# Engineering a nanobody against a Lactobacillus DUF1827 protein

The target is a DUF1827 family protein from Lactobacillus.

Target sequence: MKLTNLLQLINNLNQNINFFIRINDTRLPLSKITITNTECLIYPGKKALTKAQILSLIKNLHHKGISLKIVDKEKRIPIYGIQINLEKSIVTLV

Starting nanobody, numbered sequentially rather than by an antibody scheme: QVQLVETGGGLVQPGGSLRLSCTASGFTFSSYAMNWVRQAPGKGLEWLSGILDNGGLTYYADSVKGRFTISRDNAKNTLYLQMNSLQPDDTAVYFCAKGPGNFLFFQPIPDSIDYWGQGTQVTVSS

Modelled complex:
């Protein structure tokens, strides 16, 4: 999954929607983003980032066609899709 | 038991149109996002389009945007894909698929948390 693919999928969602990631069947807050030349790396933590916060963190990125990966400790985990819960205002990357 | 059955495939000339249907049973169709995916001969799986449970939001891969239209009729438990301006590169087996709840998958998950139909063949050839 590329960062551009995620941005297309979330375009019509509320700016305040909270982002989570699934690691080993556990849903964890998406709390940190690190950008390299080739990857957008996302990390679990204590507090979920909103759509608005994620967009702000990547606004100056020149190339959004980079790979999107979950980092669990030292492992890079691929992302296969998203699960949307509009009633709870959350998106979970899976 | 979840069942997804695709119909409407066939042979068409380049520039032609087809409408695919996917009839669902064994689950509450109106509670799930639905996806269209294809597999061309000798190639991997390609996600094409997704639609949320109420039909309010639709999503398309760049390769089909503007040519394909996803829709659903929750009263009939049926998912649709209208395909226009078909090209030889659109030749593939087309599957409808679901995951848990409002799930949009960009590529098939290796584990069995998703369900697929048997597929319907679309062939675009002069």
């Amino acid at each position: 999954m590329k960062l551009t693919n995620l941005l297309q999928l979330i375009n019509n969602l509320n700016q305040n929607i909270n982002f989570f990631i699934r690691i080993n069947d556990t849903r964890l807050p998406l709390s940190k983003i690190t950008i390299t030349n080739t990857e957008c790396l996302i990390y679990p933590g204590k507090k979920a980032l909103t759509k608005a916060q994620i967009l702000s963190l990547i606004k100056n990125l020149h190339h959004k066609g980079i790979s999107l990966k979950i980092v669990d400790k030292e492992k890079r985990i691929p992302i296969y899709g998203i699960q949307i819960n509009l009633e709870k205002s959350i998106v979970t990357l899976v | 038991q979840v069942q997804l059955v695709e119909t409407g495939g066939g042979l068409v000339q380049p520039g032609g149109s087809l409408r695919l249907s996917c009839t669902a049973s064994g689950f509450t169709f109106s509670s799930y996002a639905m996806n269209w995916v294809r597999q061309a001969p000798g190639k991997g799986l390609e996600w094409l389009s997704g639609i949320l449970d109420n039909g309010g939001l639709t999503y398309y891969a760049d390769s089909v945007k503007g040519r394909f239209t996803i829709s659903r009729d929750n009263a009939k438990n049926t998912l649709y894909l209208q395909m226009n301006s078909l090209q030889p590169d659109d030749t593939a087996v087309y599957f409808c698929a679901k995951g848990p709840g409002n799930f949009l998958f960009f590529q098939p998950i290796p584990d069995s948390i998703d369900y697929w139909g048997q597929g319907t063949q679309v062939t675009v050839s002069s």

None of these binders has been made or tested, and all structures and binding effects are predictions.

## 1. Asn54Ser

The Asn54Ser mutant scores about level with the starting nanobody. Neither asparagine nor serine at this CDR2 position keeps a steady contact with the target, which probably explains the indifference. The starting sequence remains the best design so far.

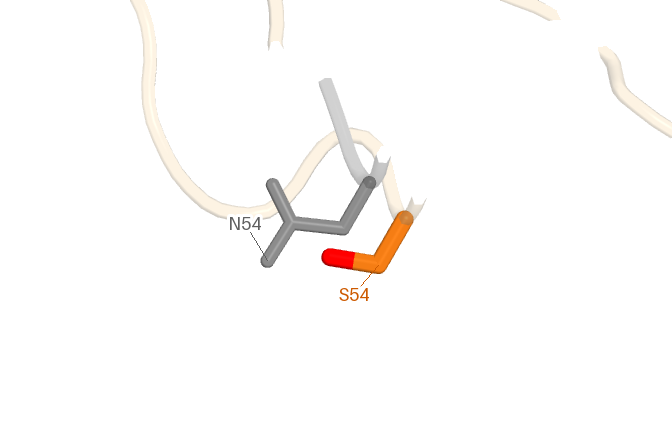
Asn54Ser, with the old side chain gray and the new one orange; target residues, blue in close-ups, are too distant to appear here. These views use one predicted model apiece and draw its polar contacts as dashes; a bond that most other predictions lack is treated as absent in the text.

## 2. Tyr59Met, Gly101Gln, Asn102Phe and Phe103Ile

Combining Tyr59Met, Gly101Gln, Asn102Phe and Phe103Ile gives a mutant that scores far below the start. Beforehand, Tyr59 in CDR2 rests on target Leu9. In CDR3, Gly101 grazes target Gln83, Asn102 packs and pairs backbones with target Ile84, and Phe103 covers target Gly81, Ile82, Gln83 and Val94. The mutant cannot be placed reliably on the target, and no single swap can be blamed. All four are dropped.

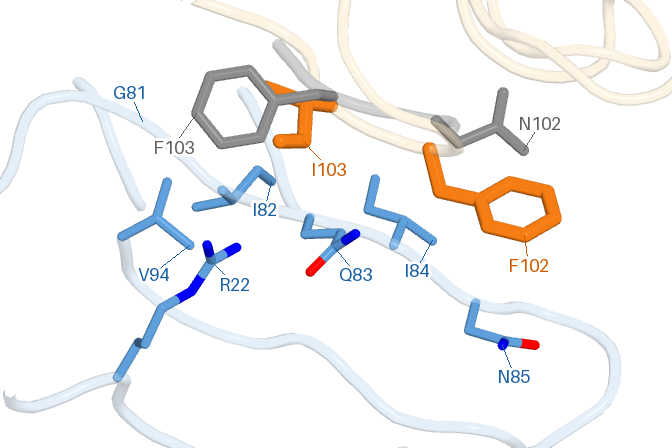
Phe103Ile and Asn102Phe beside target Gly81 to Asn85, Arg22 and Val94.

## 3. Leu104Ile

Leu104Ile scores much the same as the start. This CDR3 residue keeps its backbone hydrogen bond with target Ile82 but loses its packing on target Leu9. The backbone pairing may matter more than the exact branching of the side chain. The swap is not adopted here.

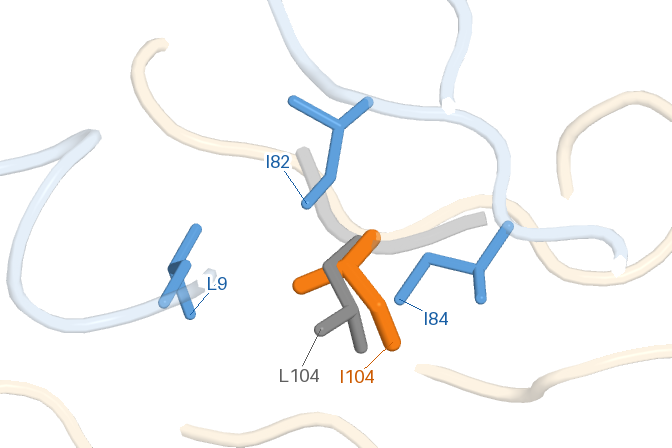
Leu104Ile with target Leu9, Ile82 and Ile84.

## 4. Tyr59Trp

With Tyr59Trp, the nanobody is expected to be a stronger binder than the start. Tyrosine packs only on target Leu9. Tryptophan keeps that contact, hydrogen bonds to the same residue's backbone and reaches target Ile84, while the backbone of binder Tyr60 gains a bond to target Gln8. The larger indole ring, with its NH donor, seems well suited to bridging the target's helix and strand. This mutant becomes the best design so far.

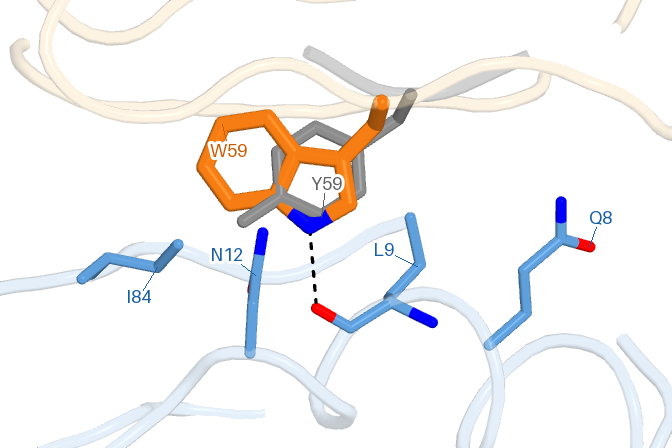
Tyr59Trp among target Gln8, Leu9, Asn12 and Ile84.

## 5. Asn102Val

Asn102Val scores far below the best design so far and is discarded. Asparagine packs against target Ile84 and shares a backbone hydrogen bond with it, whereas valine leaves the complex without a dependable model. Valine branches close to the main chain and may resist the loop shape needed for this pairing.

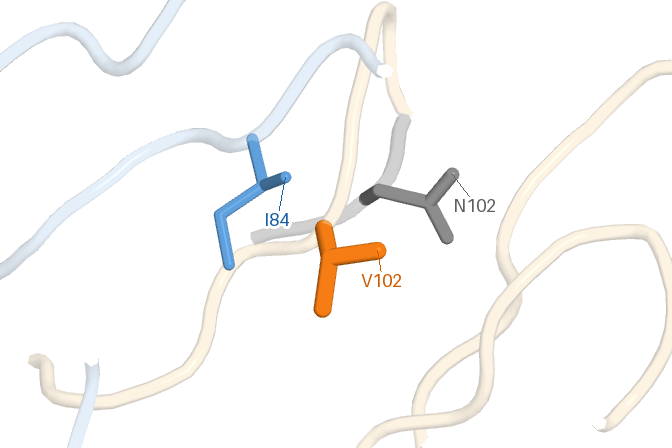
Asn102Val next to target Ile84.

## 6. Phe106Asp

The CDR3 swap Phe106Asp is expected to give a much weaker binder. Phenylalanine lies across target Met1, Asn5 and Leu9. Aspartate keeps the backbone pairing with target Tyr80, packs on it and on Met1, and even bonds to the Met1 backbone, but it loses both helix residues. A short, charged group apparently cannot replace that coverage, so the swap is rejected.

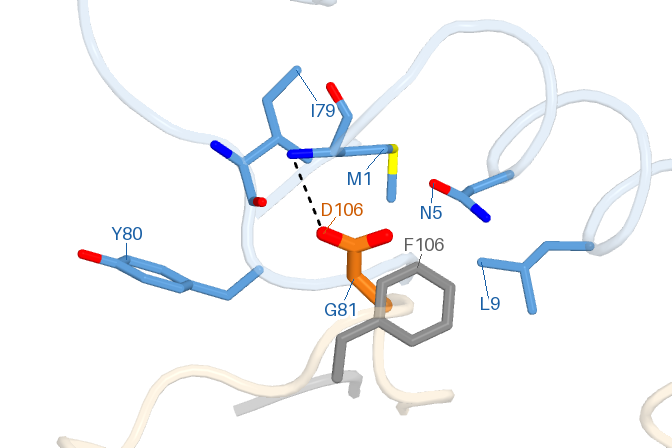
Phe106Asp with target Met1, Asn5, Leu9 and Tyr80.

## 7. Phe105His

Phe105His scores below the best design so far. The CDR3 phenylalanine only brushes target Tyr80 and Gly81, and histidine brushes Tyr80 alone. Such faint contacts do not explain the loss, although a more polar ring could affect the loop itself. Phe105 stays.

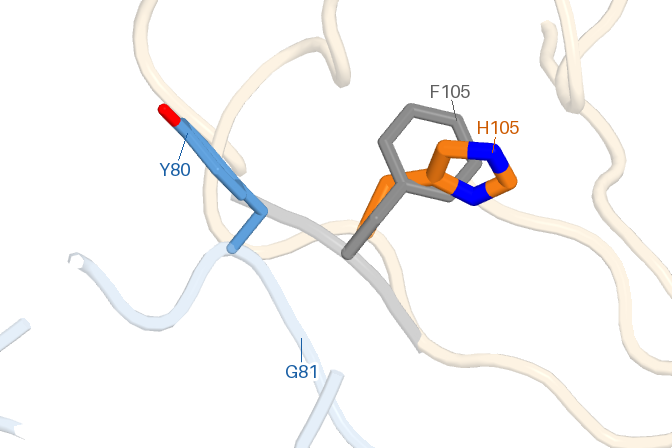
Phe105His near target Tyr80 and Gly81.

## 8. Gly101Val, Leu104Ile, Phe105Leu and Pro108Gly

Together, Gly101Val, Leu104Ile, Phe105Leu and Pro108Gly score far below the best design so far and are set aside. The backbone bond to target Gln83 moves from binder Pro100 to Val101. Residue 104 still pairs with target Ile82 but no longer packs on it, and residues 105 and 108 still only skim target Tyr80. Removing one glycine and turning a proline into another may upset the shape of CDR3, though the effects cannot be separated.

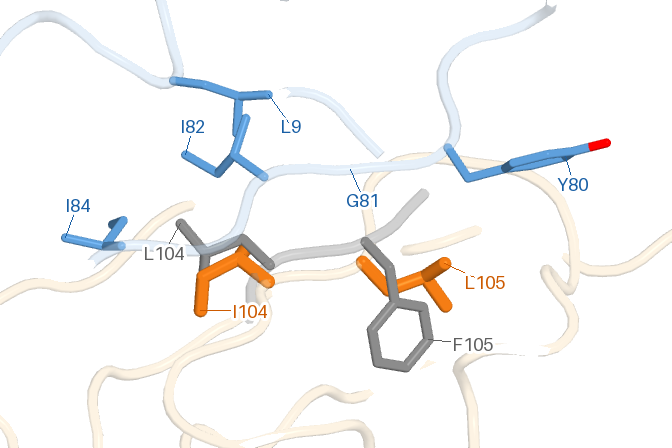
Leu104Ile and Phe105Leu with target Leu9, Tyr80, Gly81, Ile82 and Ile84.

## 9. Asn54Ser, Pro100Asp, Leu104Ile and Phe106Arg

Together, Asn54Ser, Pro100Asp, Leu104Ile and Phe106Arg score above the best design so far. Like phenylalanine, Arg106 covers target Met1, Asn5 and Leu9, and it adds a hydrogen bond to target Gln8. Its long chain offers packing surface as well as a polar tip. Asp100 and Ile104 preserve the backbone bonds to target Gln83 and Ile82, and Ser54 stays off the interface. Binder Gln107 also gains a backbone pairing with target Tyr80. No swap can take sole credit, and all four are carried forward with Trp59.

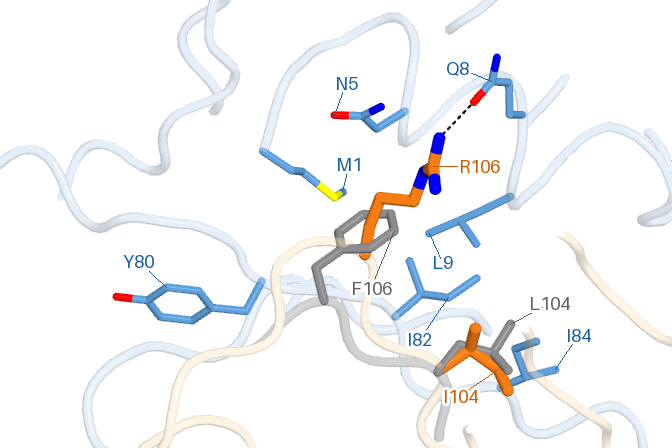
Phe106Arg and Leu104Ile with target Met1, Asn5, Gln8, Leu9, Tyr80 and Ile82.

## 10. Trp59Tyr, Asp100Asn, Asn102Pro and Ser112Arg

The mutant carrying Trp59Tyr, Asp100Asn, Asn102Pro and Ser112Arg is expected to be a far weaker binder and is not kept. The old residues touch target Leu9, Tyr80, Gln83 and Ile84, and no trustworthy arrangement emerges for the new ones. Proline lacks a backbone NH and restricts the chain, so it could disrupt pairing with target Ile84, but the lost tryptophan or the other swaps may contribute.

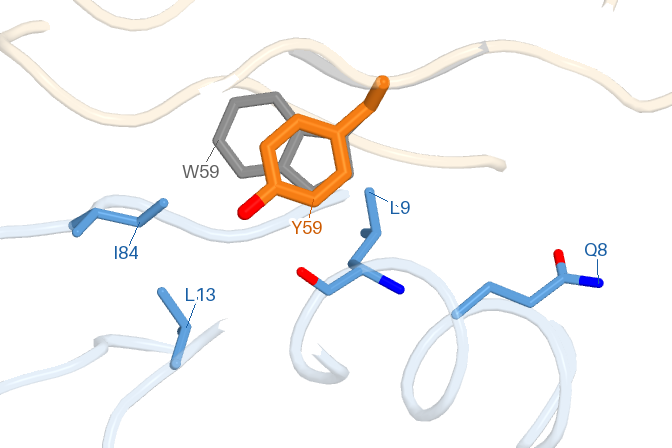
Trp59Tyr, laid onto the earlier design's pose, with target Gln8, Leu9, Leu13 and Ile84.

## 11. Phe103Leu

Phe103Leu is expected to make a stronger binder, and it joins the best design so far. Phenylalanine packs against target Gly81, Ile82, Gln83 and Val94, while leucine only lightly meets the last three. Binder Gln107 shifts its packing from target Tyr80 to Met1, and binder Ser112 leaves Tyr80. The contacts do not account for the gain; perhaps a smaller side chain lets the loop settle more comfortably.

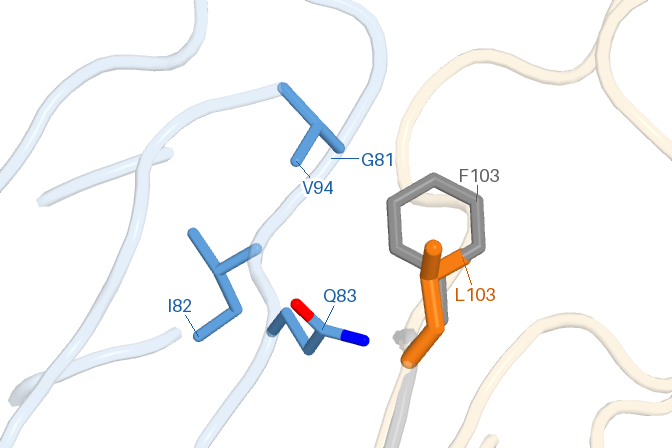
Phe103Leu over target Gly81, Ile82, Gln83 and Val94.

## 12. Trp59Tyr, Asp100Pro, Leu103Phe and Arg106Phe

Trp59Tyr, Asp100Pro, Leu103Phe and Arg106Phe restore four starting residues, and the mutant scores far below the best design so far. Residue 59 loses target Ile84 and its bond to the Leu9 backbone, and residue 106 no longer reaches target Leu9. Pro100 keeps the bond to target Gln83, and Phe103 recovers its broad packing. A looser hold on the target helix is a plausible cause. None of the reversions is retained.

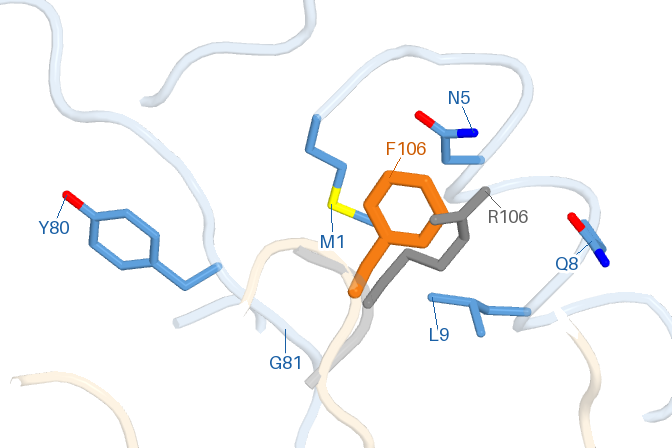
Arg106Phe with target Met1, Asn5, Gln8, Leu9 and Tyr80.

## 13. Ile104Phe

A much weaker binder is expected from Ile104Phe, so isoleucine stays. Its backbone pairs with target Ile82, but with phenylalanine the nanobody finds no convincing position on the target. Since leucine and isoleucine perform alike here, the aromatic ring is probably too bulky to let the backbones meet.

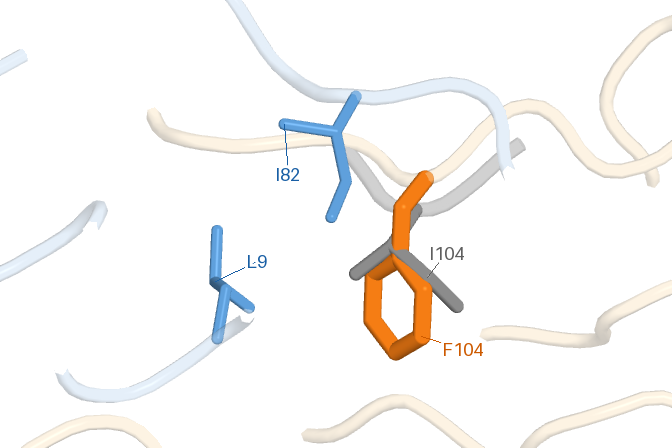
Ile104Phe beside target Leu9 and Ile82.

## 14. Arg106Lys

Arg106Lys scores far below the best design so far and is dropped. Lysine retains the positive charge, the packing on target Met1, Asn5 and Leu9, and the backbone pairing with target Tyr80. Binder Gln107, however, loses its bond to the target Met1 backbone. That small change hardly explains so large a fall, but it appears that charge alone cannot substitute for arginine's flat guanidinium group.

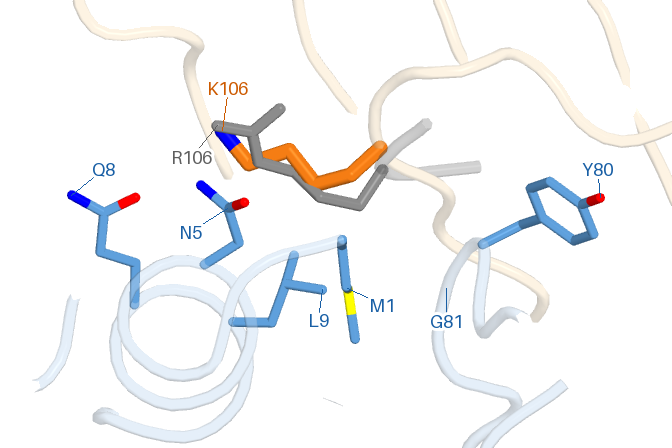
Arg106Lys among target Met1, Asn5, Gln8, Leu9 and Tyr80.

## 15. Asn102Asp

The Asn102Asp mutant is expected to be a far weaker binder, and asparagine is retained. Both residues pack on target Ile84 and pair with its backbone, so the contacts offer no explanation. As their shapes are nearly identical, the cost may come from placing a negative charge against a hydrophobic side chain.

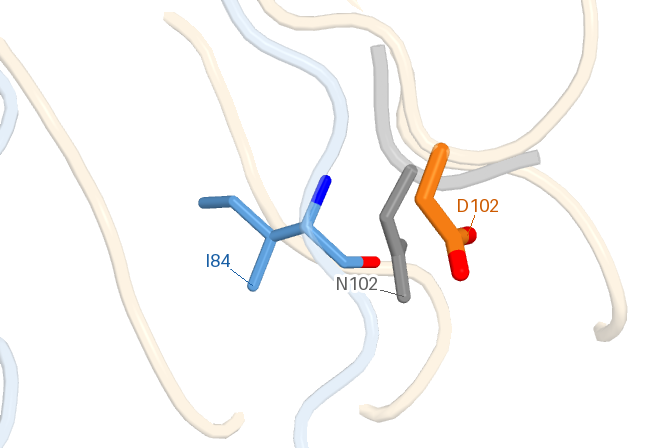
Asn102Asp alongside target Ile84.

## 16. Leu52Phe, Trp59Tyr, Asp100Pro and Leu103Val

With Leu52Phe, Trp59Tyr, Asp100Pro and Leu103Val, the nanobody scores far below the best design so far. Before the swaps, Leu52 in CDR2 just reaches target Ile84 and Leu86, Leu103 sits lightly on the target strands, and Asp100 bonds to target Gln83. The mutant's placement is too uncertain to read contacts from. Losing the Trp59 bridge between target Leu9 and Ile84 probably contributes, though it is not isolated here. The set is rejected.

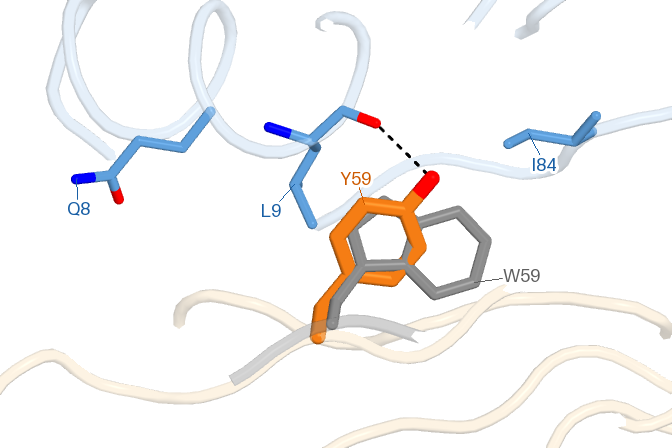
Trp59Tyr with target Gln8, Leu9 and Ile84.

## 17. Arg106Ser

Arg106Ser is expected to yield a much weaker binder and is not adopted. Serine keeps target Met1 and the backbone pairing with Tyr80, but falls short of target Asn5 and Leu9. Binder Gln107 also loses its hold on target Met1 and Tyr80, suggesting that arginine both covers the helix and steadies its neighbour.

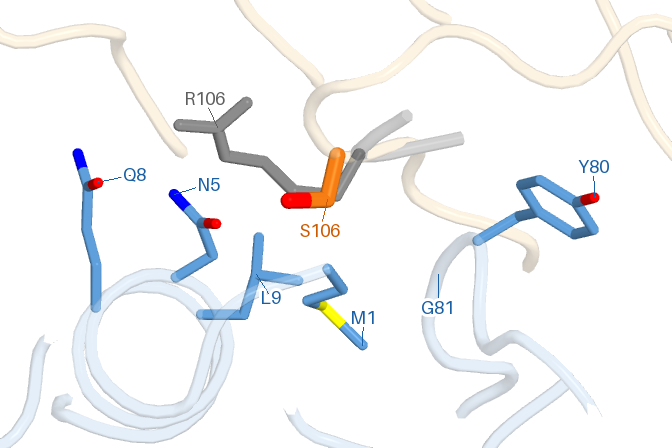
Arg106Ser near target Met1, Asn5, Gln8, Leu9 and Tyr80.

## What the target wants from a binder

The best design overall is mutant 11, which carries Asn54Ser, Tyr59Trp, Pro100Asp, Phe103Leu, Leu104Ile and Phe106Arg. It is expected to be a far stronger binder than the start, and its interface is modelled with confidence.

Final sequence: QVQLVETGGGLVQPGGSLRLSCTASGFTFSSYAMNWVRQAPGKGLEWLSGILDSGGLTWYADSVKGRFTISRDNAKNTLYLQMNSLQPDDTAVYFCAKGDGNLIFRQPIPDSIDYWGQGTQVTVSS

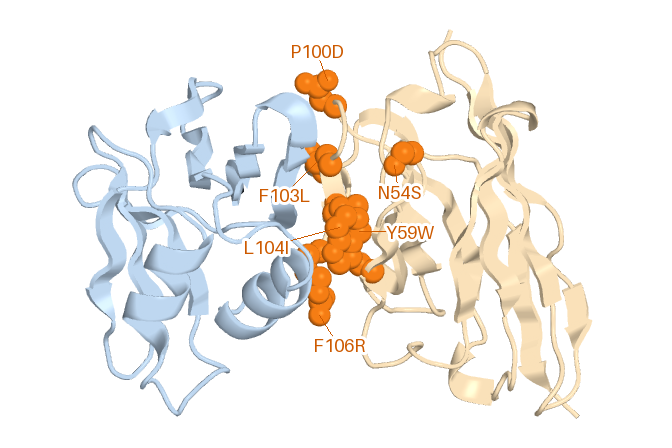
The final complex, with the target pale blue, the binder pale orange and the side chains that differ from the start as orange spheres.

The predictions favor a CDR3 whose backbone runs along the target strand from Tyr80 to Ile84. Binder Asn102 pairs with target Ile84, Ile104 with target Ile82, and Arg106 and Gln107 with target Tyr80. The Asp100 backbone bonds to target Gln83, and binder Ile109 packs on target Tyr80.

Among binder side chains, they favor tryptophan at 59 to bridge target Leu9 and Ile84, and arginine at 106 to cover target Met1, Asn5 and Leu9. Phenylalanine, also large and flat, is workable at 106. They prefer neutral asparagine at 102, leucine over phenylalanine at 103, leucine or isoleucine at 104, and phenylalanine over histidine at 105. Serine at 54 appears neutral, and aspartate at 100 is never tested alone.

The swaps to avoid, on these predictions, are valine or aspartate at 102, phenylalanine at 104, and aspartate, serine or lysine at 106. Even where the hydrogen bonds come from the backbone, a seemingly conservative change of side chain can sharply reduce predicted binding.